A phenylalanine in a surface loop offers its aromatic ring to a binder, with a patch of leucines on one side and an acidic loop on the other. This site belongs to a Knr4/Smi1-like domain-containing protein from Lachnospiraceae, and the sequence used may represent just one domain of it. All structures and outcomes here are computed predictions, untested by experiment.

Target: MDSLNFKNMIKEFSNKRPLLLSLNTDQKAAEEMITDVEKYYDIKLPKQYKEFVKDYGGGYFGFIVVFSCDHNSMFYIKDNVAKNWIYEKNFIPIIDLETGDFWGFEIKEGICQKTVGLYSHEEDEIQESTMDFFDVLIKYGFKSKI

Starting design, a 75-residue minibinder: QENPTEEMKEAILDLVEKYIAKGQPPDEDDIYPAFNNIIKEYISGMSPKERKRVPRRPFRFIRRLLEVANKMLRQ

A model of the two together, with the target as the first chain:
């Protein structure tokens, strides 16, 4: 979904269930914090992820955890995602379902793809999807049918 | 349904929201046994395969939820 639709849906959720949207802990990312993460993994992050961490920070976001660029957070991506995810699986975990499974971005030639994939710890495989980052945040971050 | 752990977390959230609606702070000594019963009830209806998708750190979510709920009540 686009940025405006995503923001409108988050505003609606905030009004409906303010406690759920108040769980986030992480500092809103400055551009240099994002660039530091991109340099560390030698990747380019998707536009929607960068927009999200700038506007919302990360950590708990509804029912899920979004790894952030906040180096002071327990959810800091560098502290939660080892580099061998990238070179062994061409994948960077971004959303922790807290089950051993992750949503994340597949990587082609150092560039994160726009669509998310699901890592299954049972199969040790990444399943492709047609969802973008904002789609998966709405679908899995908030249980309410929208 | 795509992730049954969200259903479990939503049931916990519903409980905490009831405390907030009554202007009552959730007491950890009352809340954690209630959450454990909610978790048990959801797990008891699951197959062994479904149980592999249960949240590994349910108390981290609950702790954050209670922390925020208490802040909201002080405002």
């Amino acid at each position: 979904m686009d940025s405006l639709n995503f923001k409108n849906m988050i505003k609606e959720f905030s009004n409906k269930r303010p406690l759920l949207l108040s769980l986030n802990t992480d500092q809103k990312a400055a551009e240099e914090m994002i660039t530091d993460v991109e340099k560390y993994y030698d990747i380019k992050l998707p536009k929607q992820y960068k927009e999200f961490v700038k506007d919302y920070g990360g950590g708990y976001f509804g029912f899920i955890v979004v790894f952030s660029c906040d180096h002071n957070s327990m959810f800091y991506i560098k502290d939660n995602v080892a580099k061998n995810w990238i070179y062994e699986k061409n994948f960077i975990p971004i959303i922790d379902l807290e089950t051993g499974d992750f949503w994340g971005f597949e990587i082609k030639e150092g560039i994160c793809q726009k669509t998310v994939g699901l890592y299954s710890h049972e199969e040790d495989e990444i399943q492709e999807s047609t969802m973008d980052f904002f789609d998966v945040l709405i679908k899995y971050g908030f249980k309410s049918k929208i | 349904q795509e992730n049954p752990t969200e259903e479990m977390k939503e049931a916990i959230l519903d409980l905490v929201e009831k405390y907030i609606a009554k202007g009552q702070p959730p007491d950890e000594d009352d809340i954690y046994p209630a959450f454990n019963n909610i978790i048990k009830e959801y797990i008891s209806g699951m197959s062994p395969k479904e149980r592999k998708r249960v949240p590994r750190r349910p108390f981290r979510f609950i702790r954050r939820l209670l922390e925020v709920a208490n802040k909201m009540l002080r405002q």

The binder's first helix lies across the target's Phe63, Leu19 and Leu20. Its fourth helix meets the target's Leu19, Leu23 and Tyr60, and the loop before that helix runs beside the target's Glu98 and Thr99. Each variant is made from the running best, initially the starting design, and compared with it.

## Variant 1: E17Q and I20V

In the binder's first helix, Glu17 forms a salt bridge with the target's Arg17, and Ile20 rests against its Leu19. With E17Q and I20V together, predicted binding is about the same, and the running best stands.

Gln17 gives up the salt bridge and touches the target's Leu19, which the shorter Val20 no longer reaches. The original contacts may be dispensable, or their loss may be offset by a new salt bridge between the binder's Arg60 and the target's Asp96.

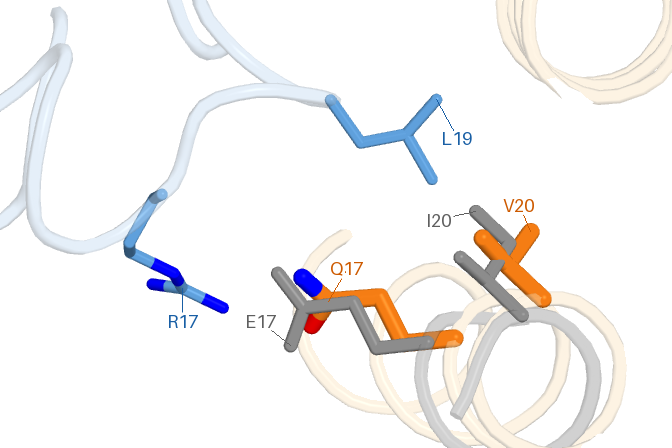
E17Q and I20V near the target's Arg17 and Leu19, with old side chains in gray, new ones in orange and target residues in blue. Here and below, any dashes link polar atoms that lie close in one sampled model; the discussion ignores those that don't recur across predictions.

## Variant 2: E2K

E2K reverses the charge of the binder's Glu2, an N-terminal residue with no lasting hold on the target. The calculation has no real preference, so the mutation is left behind.

Lys2 also stays clear of the target, which probably explains why charge matters little in this pose.

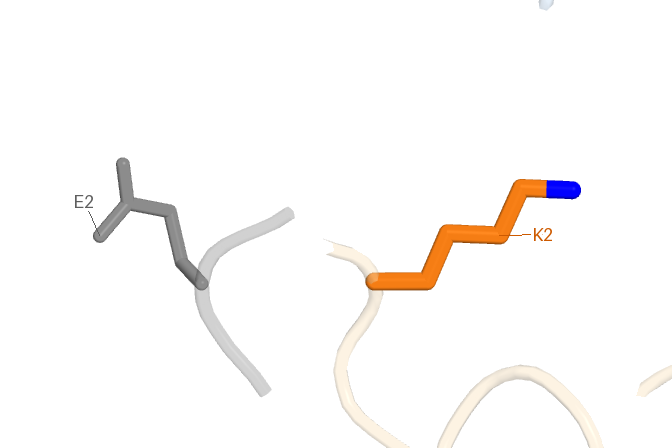
E2K, with the old binder overlaid on the new pose and no target residue near enough to show.

## Variant 3: E2H and K52I

E2H changes the same free residue, while K52I replaces a lysine in the binder's third helix that pairs with the target's Glu122. By the model, binding is about as likely as before, and neither mutation is kept.

His2 remains unengaged, and Ile52 lies against the target's His121 and Glu122. Nonpolar contact may compensate for the missing salt bridge.

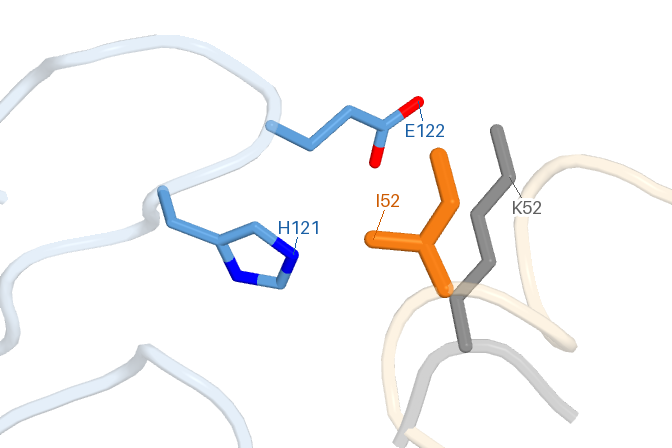
K52I beside the target's His121 and Glu122.

## Variant 4: I62A

I62A trims the binder's Ile62, a fourth-helix residue without persistent target contacts. The variant is predicted to bind more tightly and becomes the running best.

Ala62 does not engage the target either, but contacts shift elsewhere. The binder's Asn3 now hydrogen-bonds to the backbone of the target's Tyr140, its Glu6 moves from Tyr140 to Phe63, and its Lys52 gains a backbone hydrogen bond with His121. The smaller side chain may let the helices settle differently, an indirect effect.

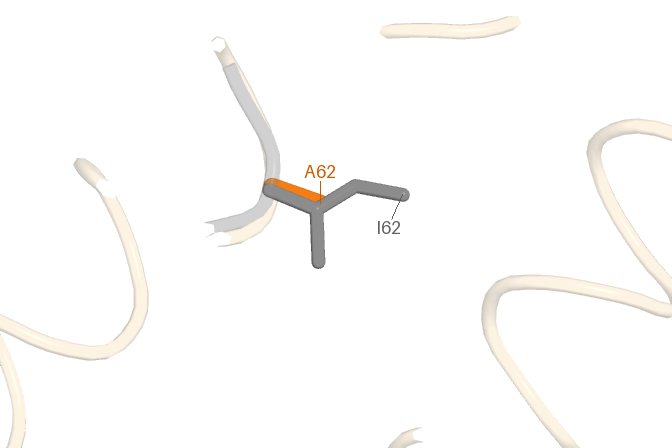
I62A, with no target residue close enough to appear.

## Variant 5: E2F and K9P

The binder's Glu2, now touching the target's Tyr140, is changed by E2F. K9P replaces a first-helix lysine that lies against the target's Phe63, hydrogen-bonds to its backbone and forms a salt bridge with Glu98. The calculation strongly disfavors the pair, and both are dropped.

Phe2 finds no partner, and Pro9 retains only the nonpolar contact with the target's Phe63. Proline lacks lysine's charged tip and tends to disrupt helices, so it is a plausible cause, although the pair leaves each mutation's share unknown.

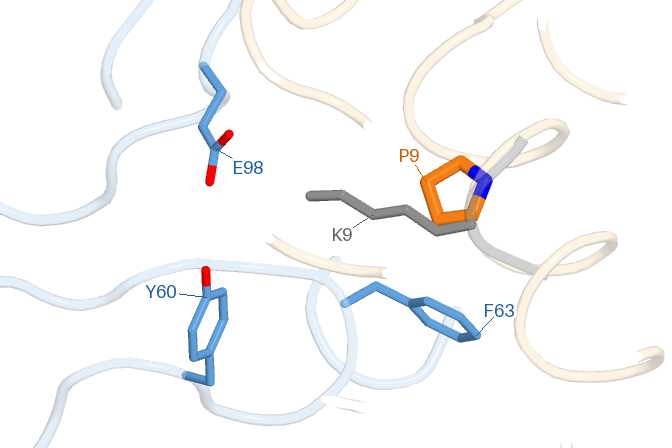
K9P among the target's Tyr60, Phe63 and Glu98.

## Variant 6: R57N and R64T

R57N alters a binder loop arginine that only grazes the target's Glu98. R64T shortens a fourth-helix arginine that contacts the target's Leu23, Thr25 and Tyr60 and hydrogen-bonds to the Leu23 backbone. This variant is more likely to bind, by the model, and both mutations join I62A in the running best.

Asn57 remains marginal, and Thr64 touches only the target's Tyr60. Elsewhere, the binder's Arg53 gains a salt bridge with the target's Glu122, and its Arg60 reaches Met74. Losing flexible arginines may help the neighboring ones settle, but neither mutation can be credited alone.

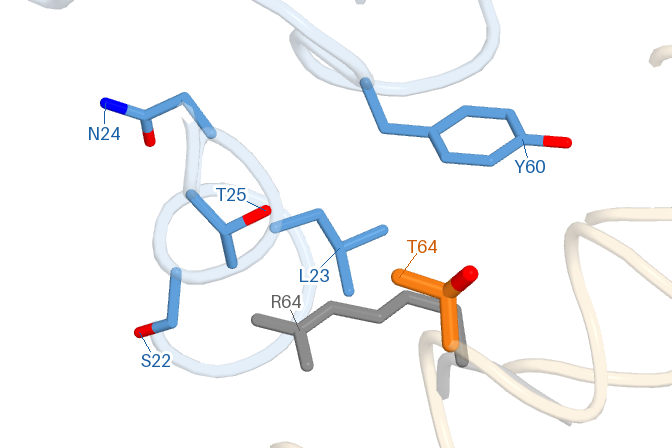
R64T with the target's Ser22, Leu23, Asn24, Thr25 and Tyr60.

## Variant 7: N3Q

N3Q adds a methylene group to the binder's Asn3, which hydrogen-bonds to the backbone of the target's Tyr140. Predicted binding is much weaker, so asparagine stays.

Gln3 touches the target's Tyr140 without making the hydrogen bond, and the binder's Arg56 loses its bond to the target's Thr99 backbone. The amide is unchanged, which suggests that its reach is what matters.

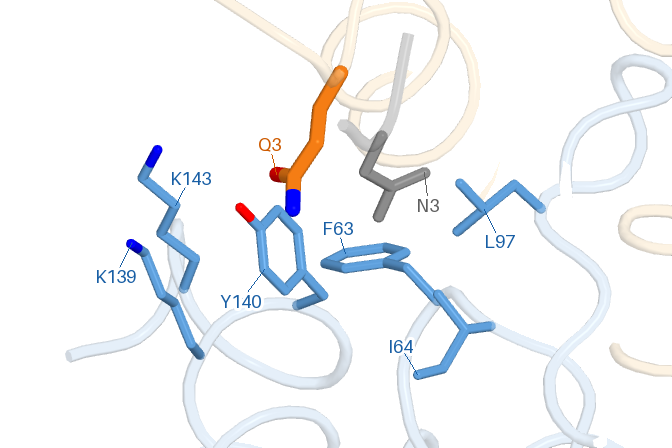
N3Q near the target's Phe63, Ile64, Leu97, Lys139, Tyr140 and Lys143.

## Variant 8: K9L

K9L replaces the binder's Lys9, which bridges the target's Phe63 and Glu98. The model makes this variant far less likely to bind, and it is discarded.

Leu9 still touches the target's Phe63 but can form neither the hydrogen bond nor the salt bridge. Leucine suits a helix well, so the loss of these polar interactions, shared with K9P, is the likelier explanation.

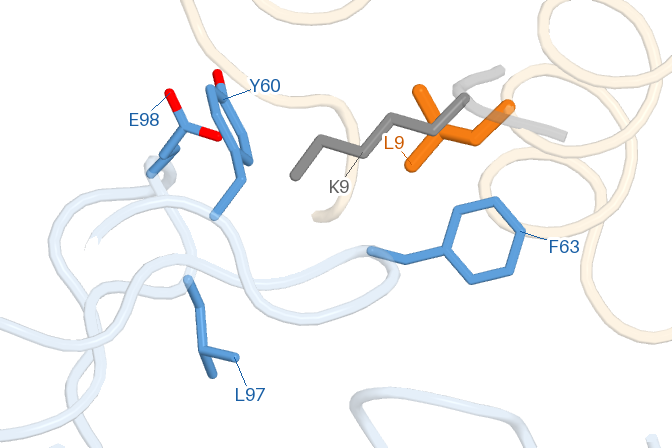
K9L beside the target's Tyr60, Phe63, Leu97 and Glu98.

## Variant 9: L13M and P55D

L13M changes a first-helix leucine nestled among the target's Arg17, Leu19, Leu20 and Phe63. P55D changes a binder loop proline at the fringe of the target's Glu98. Together they are disfavored by the calculation and are not retained.

Met13 loses contact with the target's Phe63, while Asp55 brings a negative charge close to its Glu98. Poorer hydrophobic fit, charge repulsion or both could be responsible.

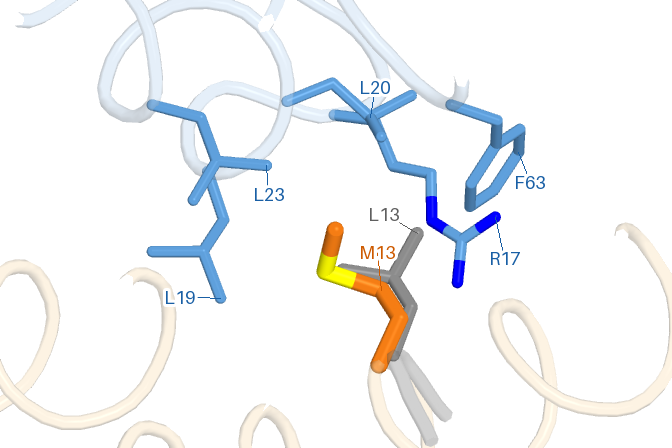
L13M among the target's Arg17, Leu19, Leu20, Leu23 and Phe63.

## Variant 10: E2K

E2K returns in a different setting, since the binder's Glu2 now lies against the target's Tyr140 and hydrogen-bonds to it. This time the variant is predicted to bind much more weakly, and the running best is unchanged.

Lys2 moves to the target's Lys145, and the binder's Asn3 and Pro4 lose their holds on Tyr140 and Thr99. A mutation that was harmless at a free position now appears to dislodge an anchored N-terminus.

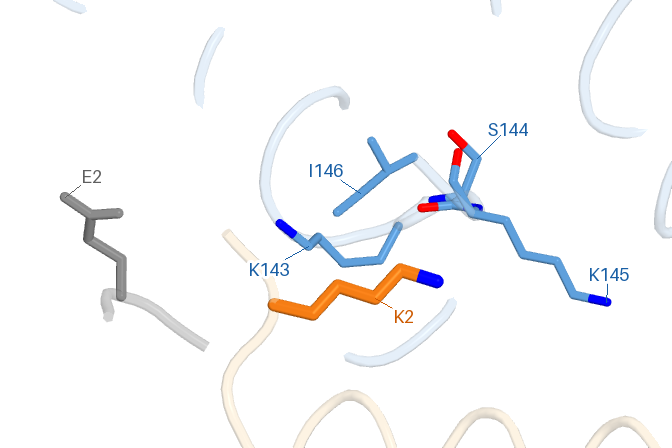
E2K near the target's Lys143, Ser144, Lys145 and Ile146, with the old binder overlaid on the new pose.

## Variant 11: E2V

E2V puts a small nonpolar residue in place of the binder's Glu2, the partner of the target's Tyr140. It is strongly disfavored by the calculation and set aside.

Val2 merely brushes the target's Ser144 and Lys145, and the binder's Asn3 and Pro4 again let go. Since valine is uncharged, losing the glutamate's interactions explains both results better than lysine's positive charge does.

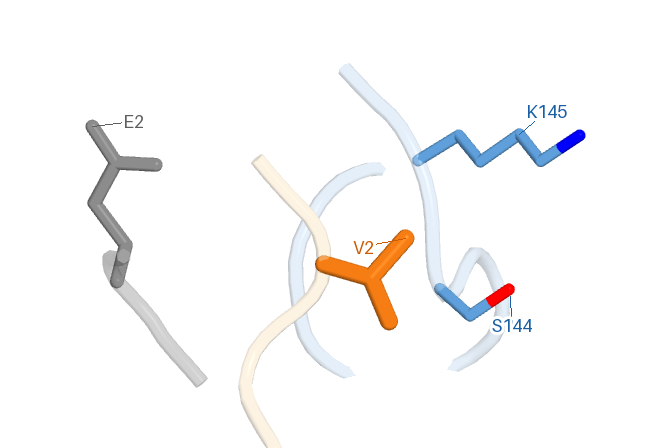
E2V by the target's Ser144 and Lys145, with the old binder superimposed on the new pose.

## Variant 12: L65V

The binder's Leu65, in the fourth helix, sits against the target's Leu19 and Leu23. With L65V, the design is predicted to bind more tightly, and the mutation enters the running best.

Val65 keeps both partners, while the binder's Leu13 and Asp14 lose contact with the target's Arg17. A smaller side chain may seat the helix more comfortably, but the contacts do not explain the gain.

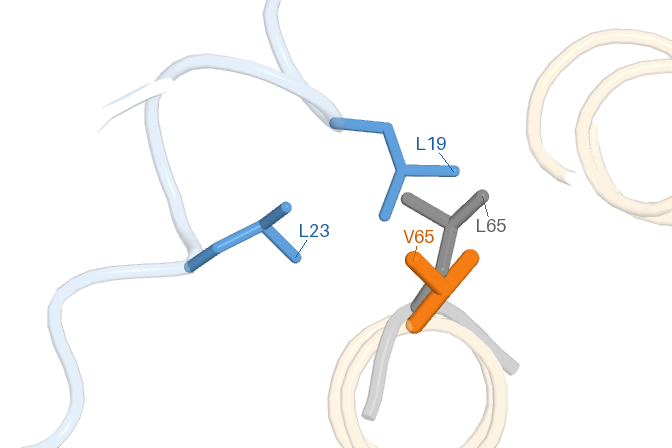
L65V against the target's Leu19 and Leu23.

## Variant 13: N3S and L13I

N3S shortens the binder's Asn3, which now hydrogen-bonds to the backbone of the target's Phe63. L13I reshapes the binder leucine touching the target's Leu19, Leu20 and Phe63. By the model, the pair is less likely to bind, so neither is adopted.

Ser3 loses its hold, and Ile13 reaches only the leucines. Both mutations withdraw a contact from the target's Phe63, and either could account for the decline.

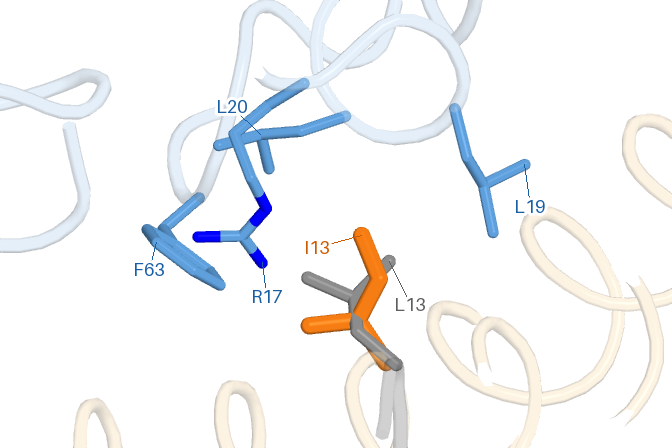
L13I with the target's Arg17, Leu19, Leu20 and Phe63.

## Variant 14: N3Q

N3Q is tried again, now with the binder's Asn3 bonded to the target's Phe63 backbone. The calculation disfavors it, and the running best holds.

Gln3 only skims the target's Phe63 and Ile64. With either backbone partner, the longer side chain seems unable to place its amide as asparagine does.

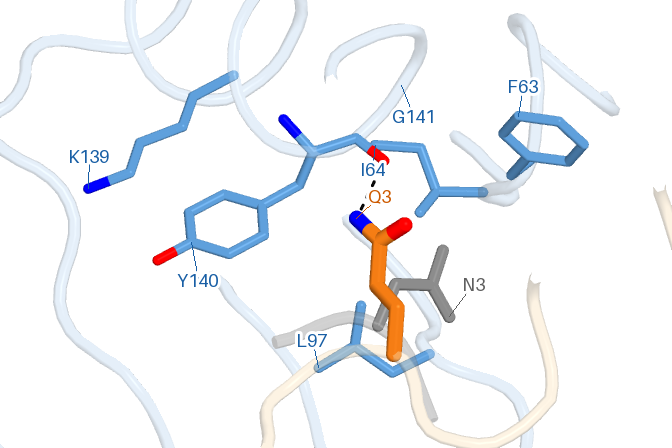
N3Q near the target's Phe63, Ile64, Leu97, Lys139, Tyr140 and Gly141.

## Variant 15: N3M

N3M removes the amide through which the binder's Asn3 holds the target's Phe63 backbone. The variant is predicted to bind more weakly and is not carried forward.

Met3 makes no stable contact, and the binder's Pro4 and Glu6 lose the target's Thr99 and Phe63, respectively. A short polar side chain here probably helps position its neighbors.

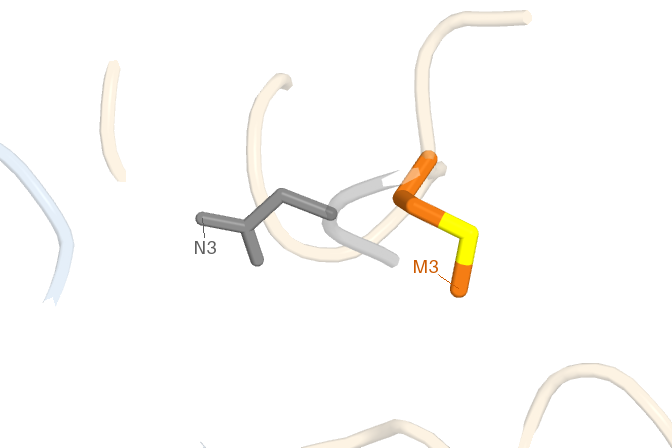
N3M, with the old binder overlaid on the new pose and no target residue within drawing distance.

## Variant 16: E6I and R56M

E6I replaces a first-helix glutamate resting on the target's Phe63. R56M replaces a binder loop arginine that lies along the target's Glu98, Thr99 and Gly100, hydrogen-bonding to the backbones of Glu98 and Thr99. Binding is less likely, by the model, and both mutations are rejected.

Ile6 preserves the contact with the target's Phe63, whereas Met56 disengages entirely. That points toward R56M as the cause, though no variant isolates it.

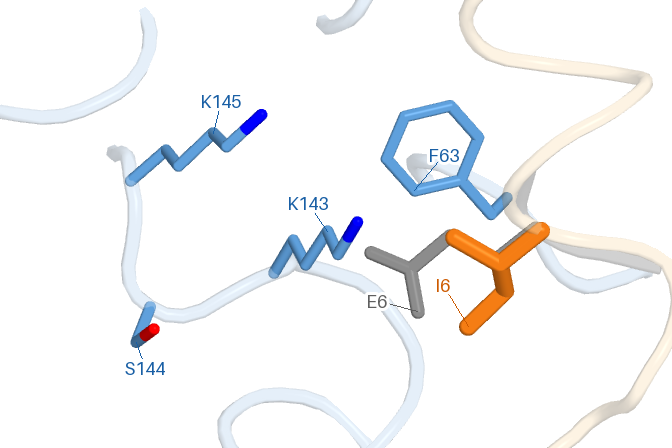
E6I beside the target's Phe63, Lys143, Ser144 and Lys145.

## What the target wants

The best design overall is variant 12, carrying R57N, I62A, R64T and L65V. It is predicted to bind far more tightly than the starting design, and the model is confident of its interface.

Final design: QENPTEEMKEAILDLVEKYIAKGQPPDEDDIYPAFNNIIKEYISGMSPKERKRVPRNPFRFARTVLEVANKMLRQ

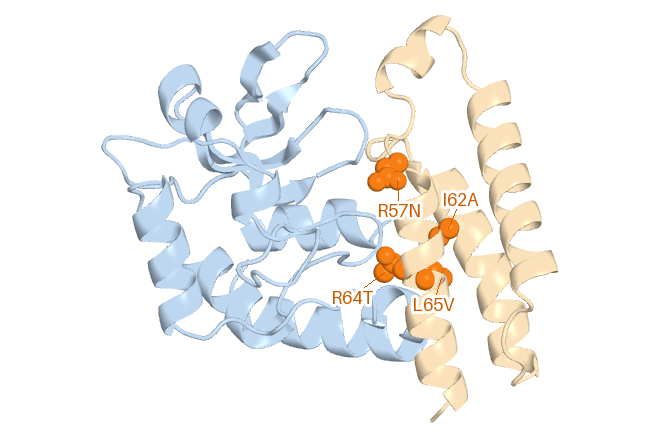
The final complex, with the target in pale blue, the binder in pale orange and side chains that differ from the start as orange spheres.

The predictions favor a binder that meets the target's Phe63 with both nonpolar contact and backbone hydrogen bonds. Binder position 9 needs lysine's long, positive side chain, which also reaches the target's Glu98, and position 3 suits the short amide of asparagine. Leucine at position 13 spans the target's Phe63 and leucine patch, which the binder's Phe61, Val65, Val68 and Met72 help cover. The binder's Arg56 and Arg60 engage the acidic stretch around the target's Asp96 and Glu98, although neither is tested alone.

Smaller side chains are favored in the fourth helix: alanine at 62, valine at 65 and, together with Asn57, threonine at 64. The predictions argue against nonpolar residues at position 9, longer ones at position 3 and, more tentatively, a negative charge beside the target's Glu98. They also favor keeping the binder's Glu2 in any pose where it holds the target's Tyr140.